# Reshaping a nanobody's interface with a YopT-type peptidase domain

The starting design is a 116-residue nanobody (VHH) that has no well-defined seat on its target, a Peptidase C58 YopT-type domain-containing protein from Bradyrhizobium. All structures and binding outcomes here are computed predictions, and none has been tested by experiment.

Target sequence: MEEAGLEPAGEEKRFAFGKSSNVKSMVNEINEDGSNHLLSLYFAEGGAHTVATSASNGTTTLFDPNYGEFTVRSDPDQMASLLQSLANRYRNPNGQHLSTITTQRMQ

Starting nanobody: QVQLVESGGGLVQPRGSLRLSCAASGFLKSYFFVSWYRQAPGKEREMVSTIFIIHGGTNYSDSVKGRFTISRDNAKNTVYLHMNSLKPEDTAVYYCNAIRRRGRPWGQGTQVTVSS

A model of the two together, with the target as the first chain:
């Protein structure tokens, strides 16, 4: 069966990265079963990088064109840890400090 | 099943230009993004460029930034890599890869050789 085109659903949401409460709020949305999101990672130095997430059957997969795909349980702590690990990869050795993430649900 | 087919590789002189194509058998708008990777002999595969299909955003590795341009034609379900100012170190097999809601198809690769 051919898949229909992806379309944005709802408003783009913006989260300051650096407070665990903001990150947990964001990851609860990303972890919603059946959901797909585009995440735009904005760096303090300027520039942005986009990754995609897909949650299904109790797991969430993040696809980063730079570093590949990563699958964790759809657990807020595990997803938050994954995002922090990814932020660390951009900080070292690239010197890019993740400051804001936006989320756009896709359906 | 969606399949990706690369084409356009070949032998080119330094400072030359080449356009690679990645033709998708499925509907390109169903993709999150399409990436070009390359692999030189004895080296690990590395990301070259990515285009995000819905909003057209692009990303480039530092080694190709300013020289390569990624683009797409939704009507033809094709993604392109325009390569300019080619250097011998760009010699590699170039692969396209796509991320969809389900599945992460890869193409078979197209050889680019830059030599004088």

Numbering runs sequentially along each chain, with no antibody scheme, and residues belong to the binder unless assigned to the target. Each mutant is built on and compared with the template, the best design so far.

## Across the three CDR loops

After S30E+T50I+I54R, the binder is predicted to roughly match the template in affinity. CDR1 gains an acid, and CDR2 a hydrophobic group and a base, but the nanobody's placement remains uncertain. The starting design stays the template.

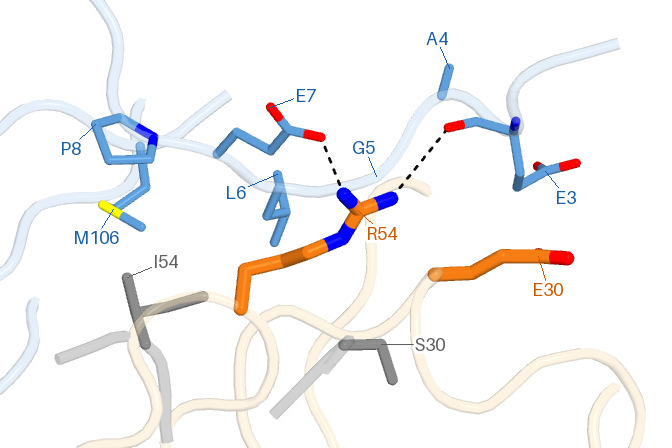
I54R and S30E near target E3, L6, P8 and M106, with old side chains gray, new ones orange and target residues blue. Only one of the repeated predictions is pictured each time, with dashes for its possible hydrogen bonds; the discussion ignores those that don't recur across predictions.

What S35D+I99R+R104K does to predicted binding is reduce it. Two neutral positions become charged, which could be costly if they are buried, but there is no reliable pose in which to check this.

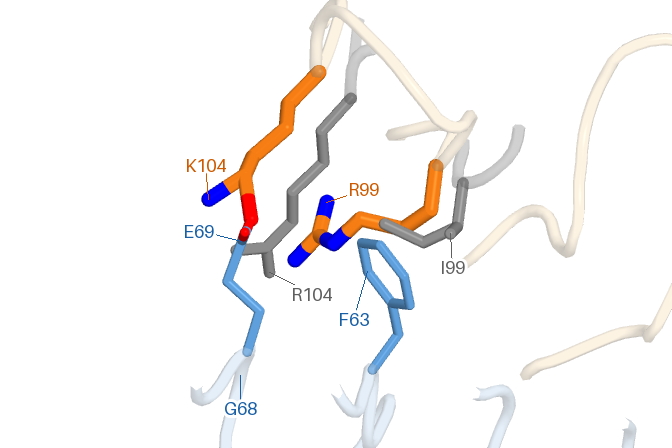
R104K and I99R with target F63, G68 and E69.

Carrying K29G+Y31M+F32E+F52K, the binder is expected to attach less firmly. Three aromatic rings leave CDR1 and CDR2, possibly taking useful hydrophobic surface with them. Neither design docks convincingly, so this is only an inference.

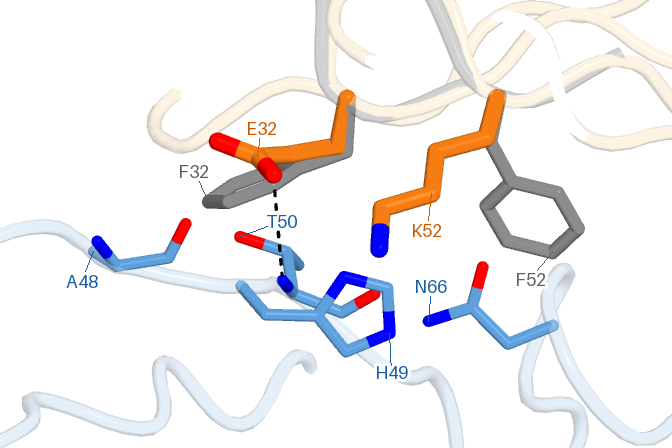
F32E and F52K with target A48, H49, T50 and N66, the old binder overlaid on the new pose.

After F33L+I99V+R101Y, the binder shows a loss in predicted affinity. Two hydrophobic side chains shrink and an arginine becomes aromatic. With the placement still unresolved, contacts cannot explain the loss.

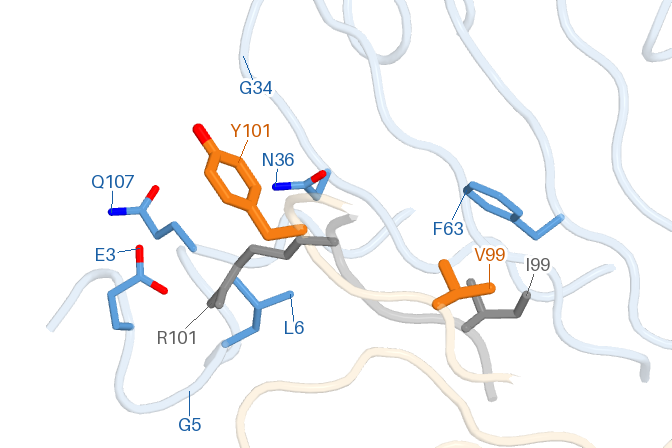
R101Y and I99V with target residues including L6, N36 and F63.

The effect of S30R+F32L+I54Y+I99F on predicted binding is to improve it, and this mutant becomes the template. A defined pose now appears. In CDR1, R30 forms a salt bridge with target E3, while L32 nestles among target L6, N36 and M106. In CDR2, Y54 lies against target P8 and M106, and in CDR3, F99 covers the target's strand residues S54 and T61.

The chemistry is complementary: arginine meets an acid, while leucine and tyrosine meet largely nonpolar surfaces. Because the four replacements arrive together, none can take the credit alone.

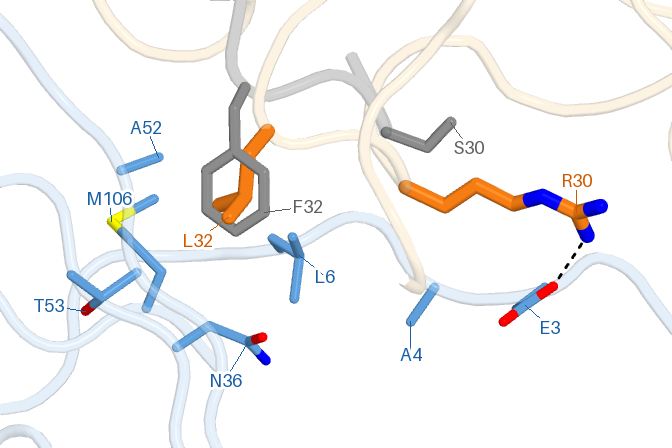
F32L and S30R with target residues including E3, L6, N36 and M106.

## CDR2 and its neighbors on the target's strands

Carrying Y54P+N59G+F99W+R100Y, the binder is expected to attach far less firmly, and its pose becomes uncertain. In the template, Y54 meets target P8 and M106, and N59 touches target P65 and hydrogen bonds to target N66. Proline and glycine remove the groups responsible and change the backbone's freedom. Tryptophan may also be too large for the site F99 fills, whereas R100 has only a glancing contact with target S54 to lose.

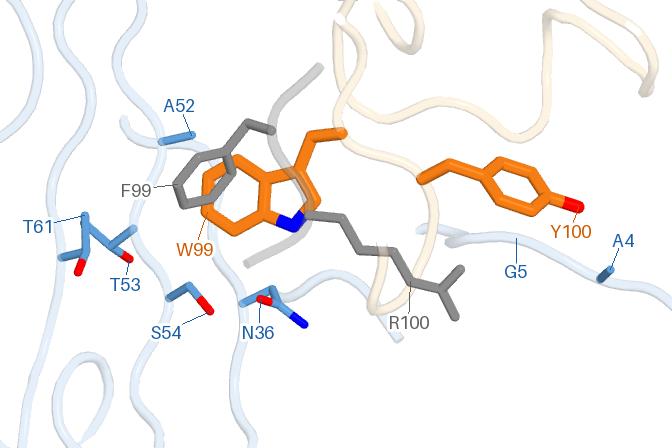
F99W and R100Y with target residues including A52, T53, S54 and T61.

After R30S+F52Y+Y54E+R102G, predicted affinity falls far below the template's, and no clear pose remains. Serine cannot make R30's salt bridge to target E3, and glutamate puts a charge where Y54 meets nonpolar side chains. The template's F52 sits among target L38, T50, V51 and P65, a mostly hydrophobic site where an added hydroxyl may be hard to accommodate.

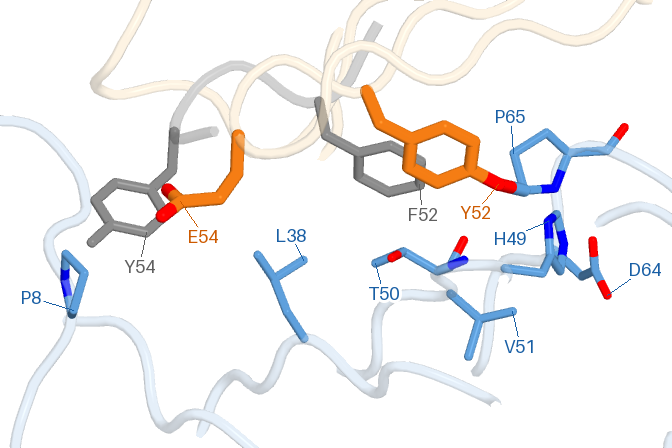
F52Y and Y54E with target residues including P8, L38, T50, V51 and P65.

What L32G+F52V+R101K does to predicted binding is essentially nothing, so the template stays. G32 only grazes target L6 and L38, and V52 keeps just target T50 from the ring's former partners. The pose shifts, however: K101 reaches target L6, F33 meets target L38, and the backbone hydrogen bond to target L6 passes from K29 to R30. The new contacts may offset the lost ones, showing how a rearrangement can mask the cost of smaller side chains.

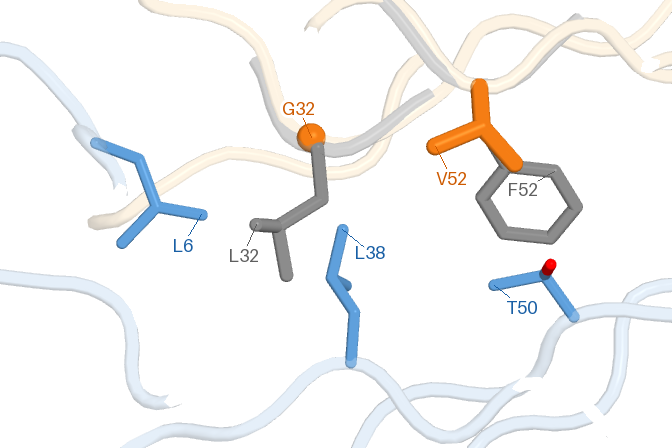
F52V and L32G with target L6, L38 and T50, the old binder overlaid on the new pose.

Carrying F33Y+S35E+R100K, the binder is modelled to hold less firmly. Contacts change little: Y33 still meets target A52 and F63, E35 skims target F63, and K100 brushes target N36 and S54, although framework M47 loses target P65. One possible cause is the added polarity beside target F63, especially an acid placed near target E69.

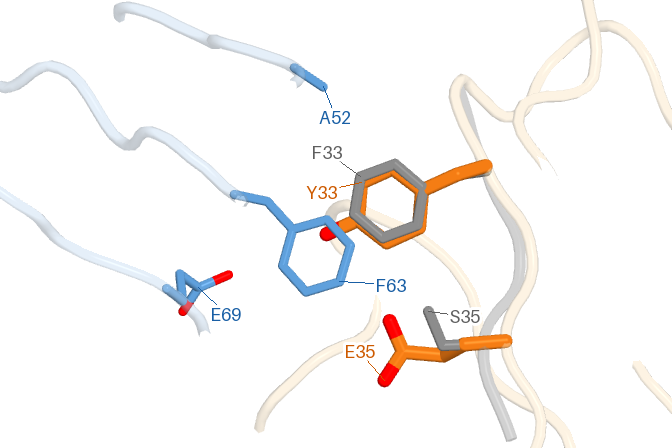
F33Y and S35E with target A52, F63 and E69.

After F27E+F52S+Y54F, the binder loses predicted affinity and can no longer be placed reliably. F27 rests against target E2 and E3 in the template, so a glutamate there could be repelled. Serine also removes most of the nonpolar surface at 52. Y54F removes only a hydroxyl, but its effect cannot be separated from the others.

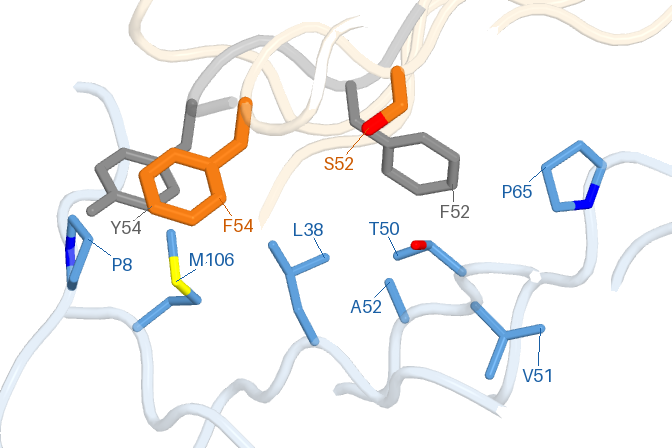
Y54F and F52S with target residues including P8, L38, P65 and M106.

The effect of F52W+Y54F+H55N on predicted binding is to reduce it sharply, leaving no settled pose. H55 makes only light contact with target L38 and T50, so crowding by the larger ring at 52 is a plausible cause. Y54F is present again, though, and the missing hydroxyl may matter too.

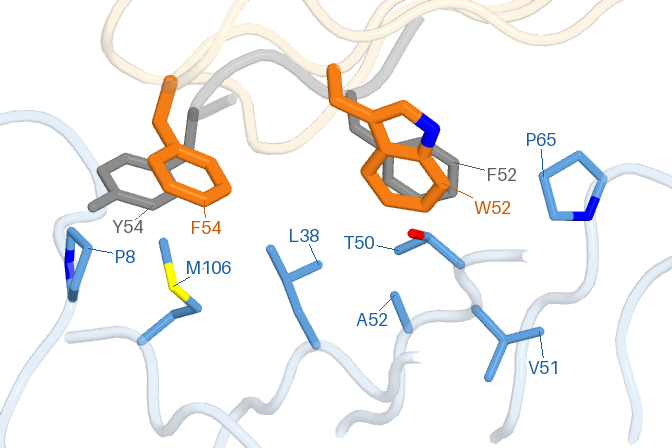
F52W and Y54F with target residues including P8, L38, V51 and M106.

Carrying F27I+F52S+N59Q, the binder is expected to attach less firmly, again without a defined pose. Position 27 stays nonpolar this time, and glutamine lengthens the amide that bonds to target N66 in the template. A second loss involving F52S suggests, without proving, that serine is a poor match for target L38, V51 and P65.

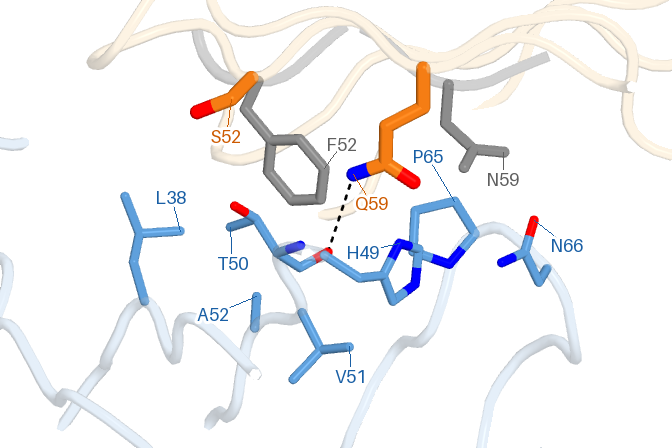
N59Q and F52S with target residues including L38, T50, P65 and N66.

## CDR1 and CDR3, from target F63 to the N-terminal loop

After F33I+S35Y+R102S, the binder shows a gain in predicted affinity and becomes the template. I33 preserves the contacts with target A52 and F63. Where S35 scarcely reaches target F63, Y35 lies against it and hydrogen bonds to target E69. Binder T50 and M47 also join target F63, with M47 leaving target P65, while position 102 has no stable contact before or after.

Tyrosine offers a ring to the aromatic neighbor and a hydrogen bond donor to the acidic one. That could explain the contrast with the glutamate mutant, though neither replacement is tested alone.

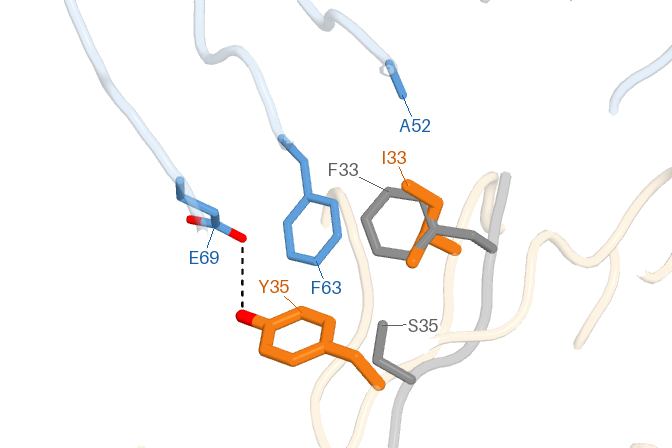
F33I and S35Y with target A52, F63 and E69.

What K29S+I33A+R101G does to predicted binding is improve it greatly, making this the new template. S29 keeps the backbone hydrogen bond with target L6, which needs no lysine side chain. A33 gives up target A52 but retains target F63. Whereas R101 has no lasting partner, G101 hydrogen bonds through its backbone to target S54.

Elsewhere, R30 gains contact with target E3, L32 with target L38, and M47 with target G68. All three replacements shrink side chains, which may together let the loops settle closer.

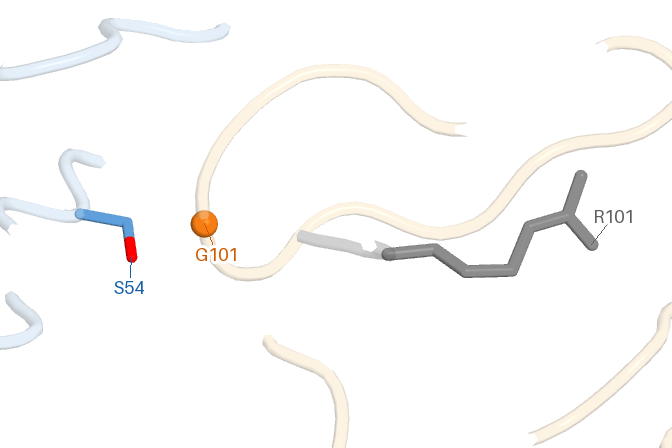
R101G with target S54, the old binder overlaid on the new pose.

Carrying F27R+R30Y+N59Y, the binder is expected to attach about as firmly as the template, which is retained. Position 27 trades a faint touch on target E3 for one on target E2, and Y30 lies against target E3 as arginine does. Y59 keeps target P65, adds target H49 and T50, and hydrogen bonds to that threonine. These extra contacts bring no clear predicted gain, for reasons the contacts themselves do not reveal.

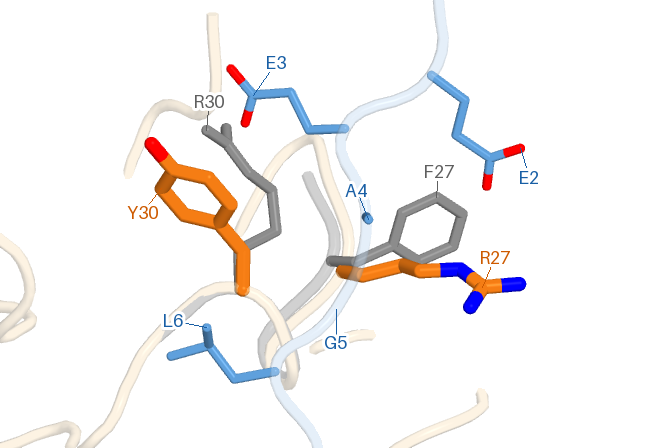
R30Y and F27R with target E2, E3, A4, G5 and L6.

After A33P+Y35S+G101R, the binder shows a large loss in predicted affinity. P33 still meets target F63, but S35 hardly reaches that ring and lacks the hydrogen bond to target E69. R101 loses the backbone bond to target S54. The pose shifts, pulling L32 off target L6 and R30 off target E3. New contacts, including a salt bridge from R30 to target E7, apparently fail to compensate, and proline may also constrain CDR1.

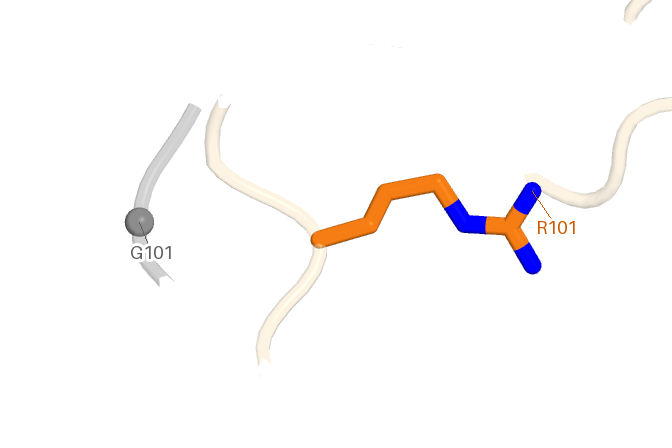
G101R, with the old binder overlaid on the new pose and no target residue close enough to draw.

## The interface as a whole

The best design is the template produced by K29S+I33A+R101G. Relative to the start it carries K29S+S30R+F32L+F33A+S35Y+I54Y+I99F+R101G+R102S, and it is predicted to bind far better, with a well-defined interface.

Final nanobody: QVQLVESGGGLVQPRGSLRLSCAASGFLSRYLAVYWYRQAPGKEREMVSTIFIYHGGTNYSDSVKGRFTISRDNAKNTVYLHMNSLKPEDTAVYYCNAFRGSGRPWGQGTQVTVSS

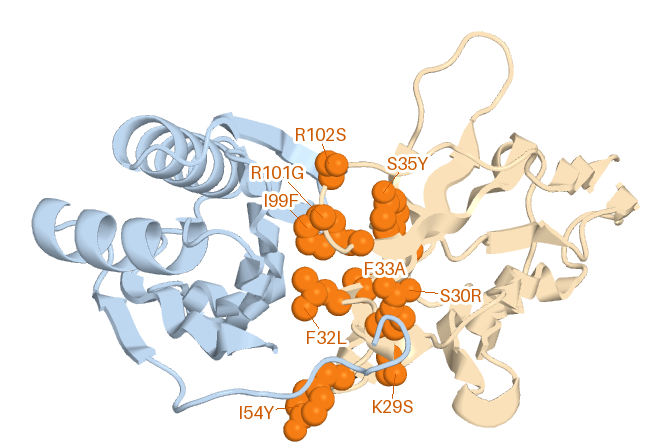
The whole final complex, with the target pale blue, the binder pale orange and side chains that differ from the start as orange spheres.

The predictions favor a largely hydrophobic surface laid across the target's strands. Phenylalanines at 52 and 99 carry the broadest part of it, F52 spanning target L38, T50, V51, F63 and P65, and F99 spanning target A52 to S54, T61, F63 and E69. Leucine at 32 and tyrosine at 54 cover the patch around target L6, P8 and M106, while binder M47 and T50 flank target F63 and P65.

Around this core, the predictions favor tyrosine at 35 to pair with target F63 and E69, arginine at 30 beside target E3, and small residues at 29, 33 and 101, with the backbones of 29 and 101 bonding to target L6 and S54. They disfavor combinations that put acids at 27, 35 or 54, proline at 33 or 54, tryptophan at 99, or serine or a larger ring at 52. Since every mutant bundles several replacements, these preferences are best read as applying to the combinations tried.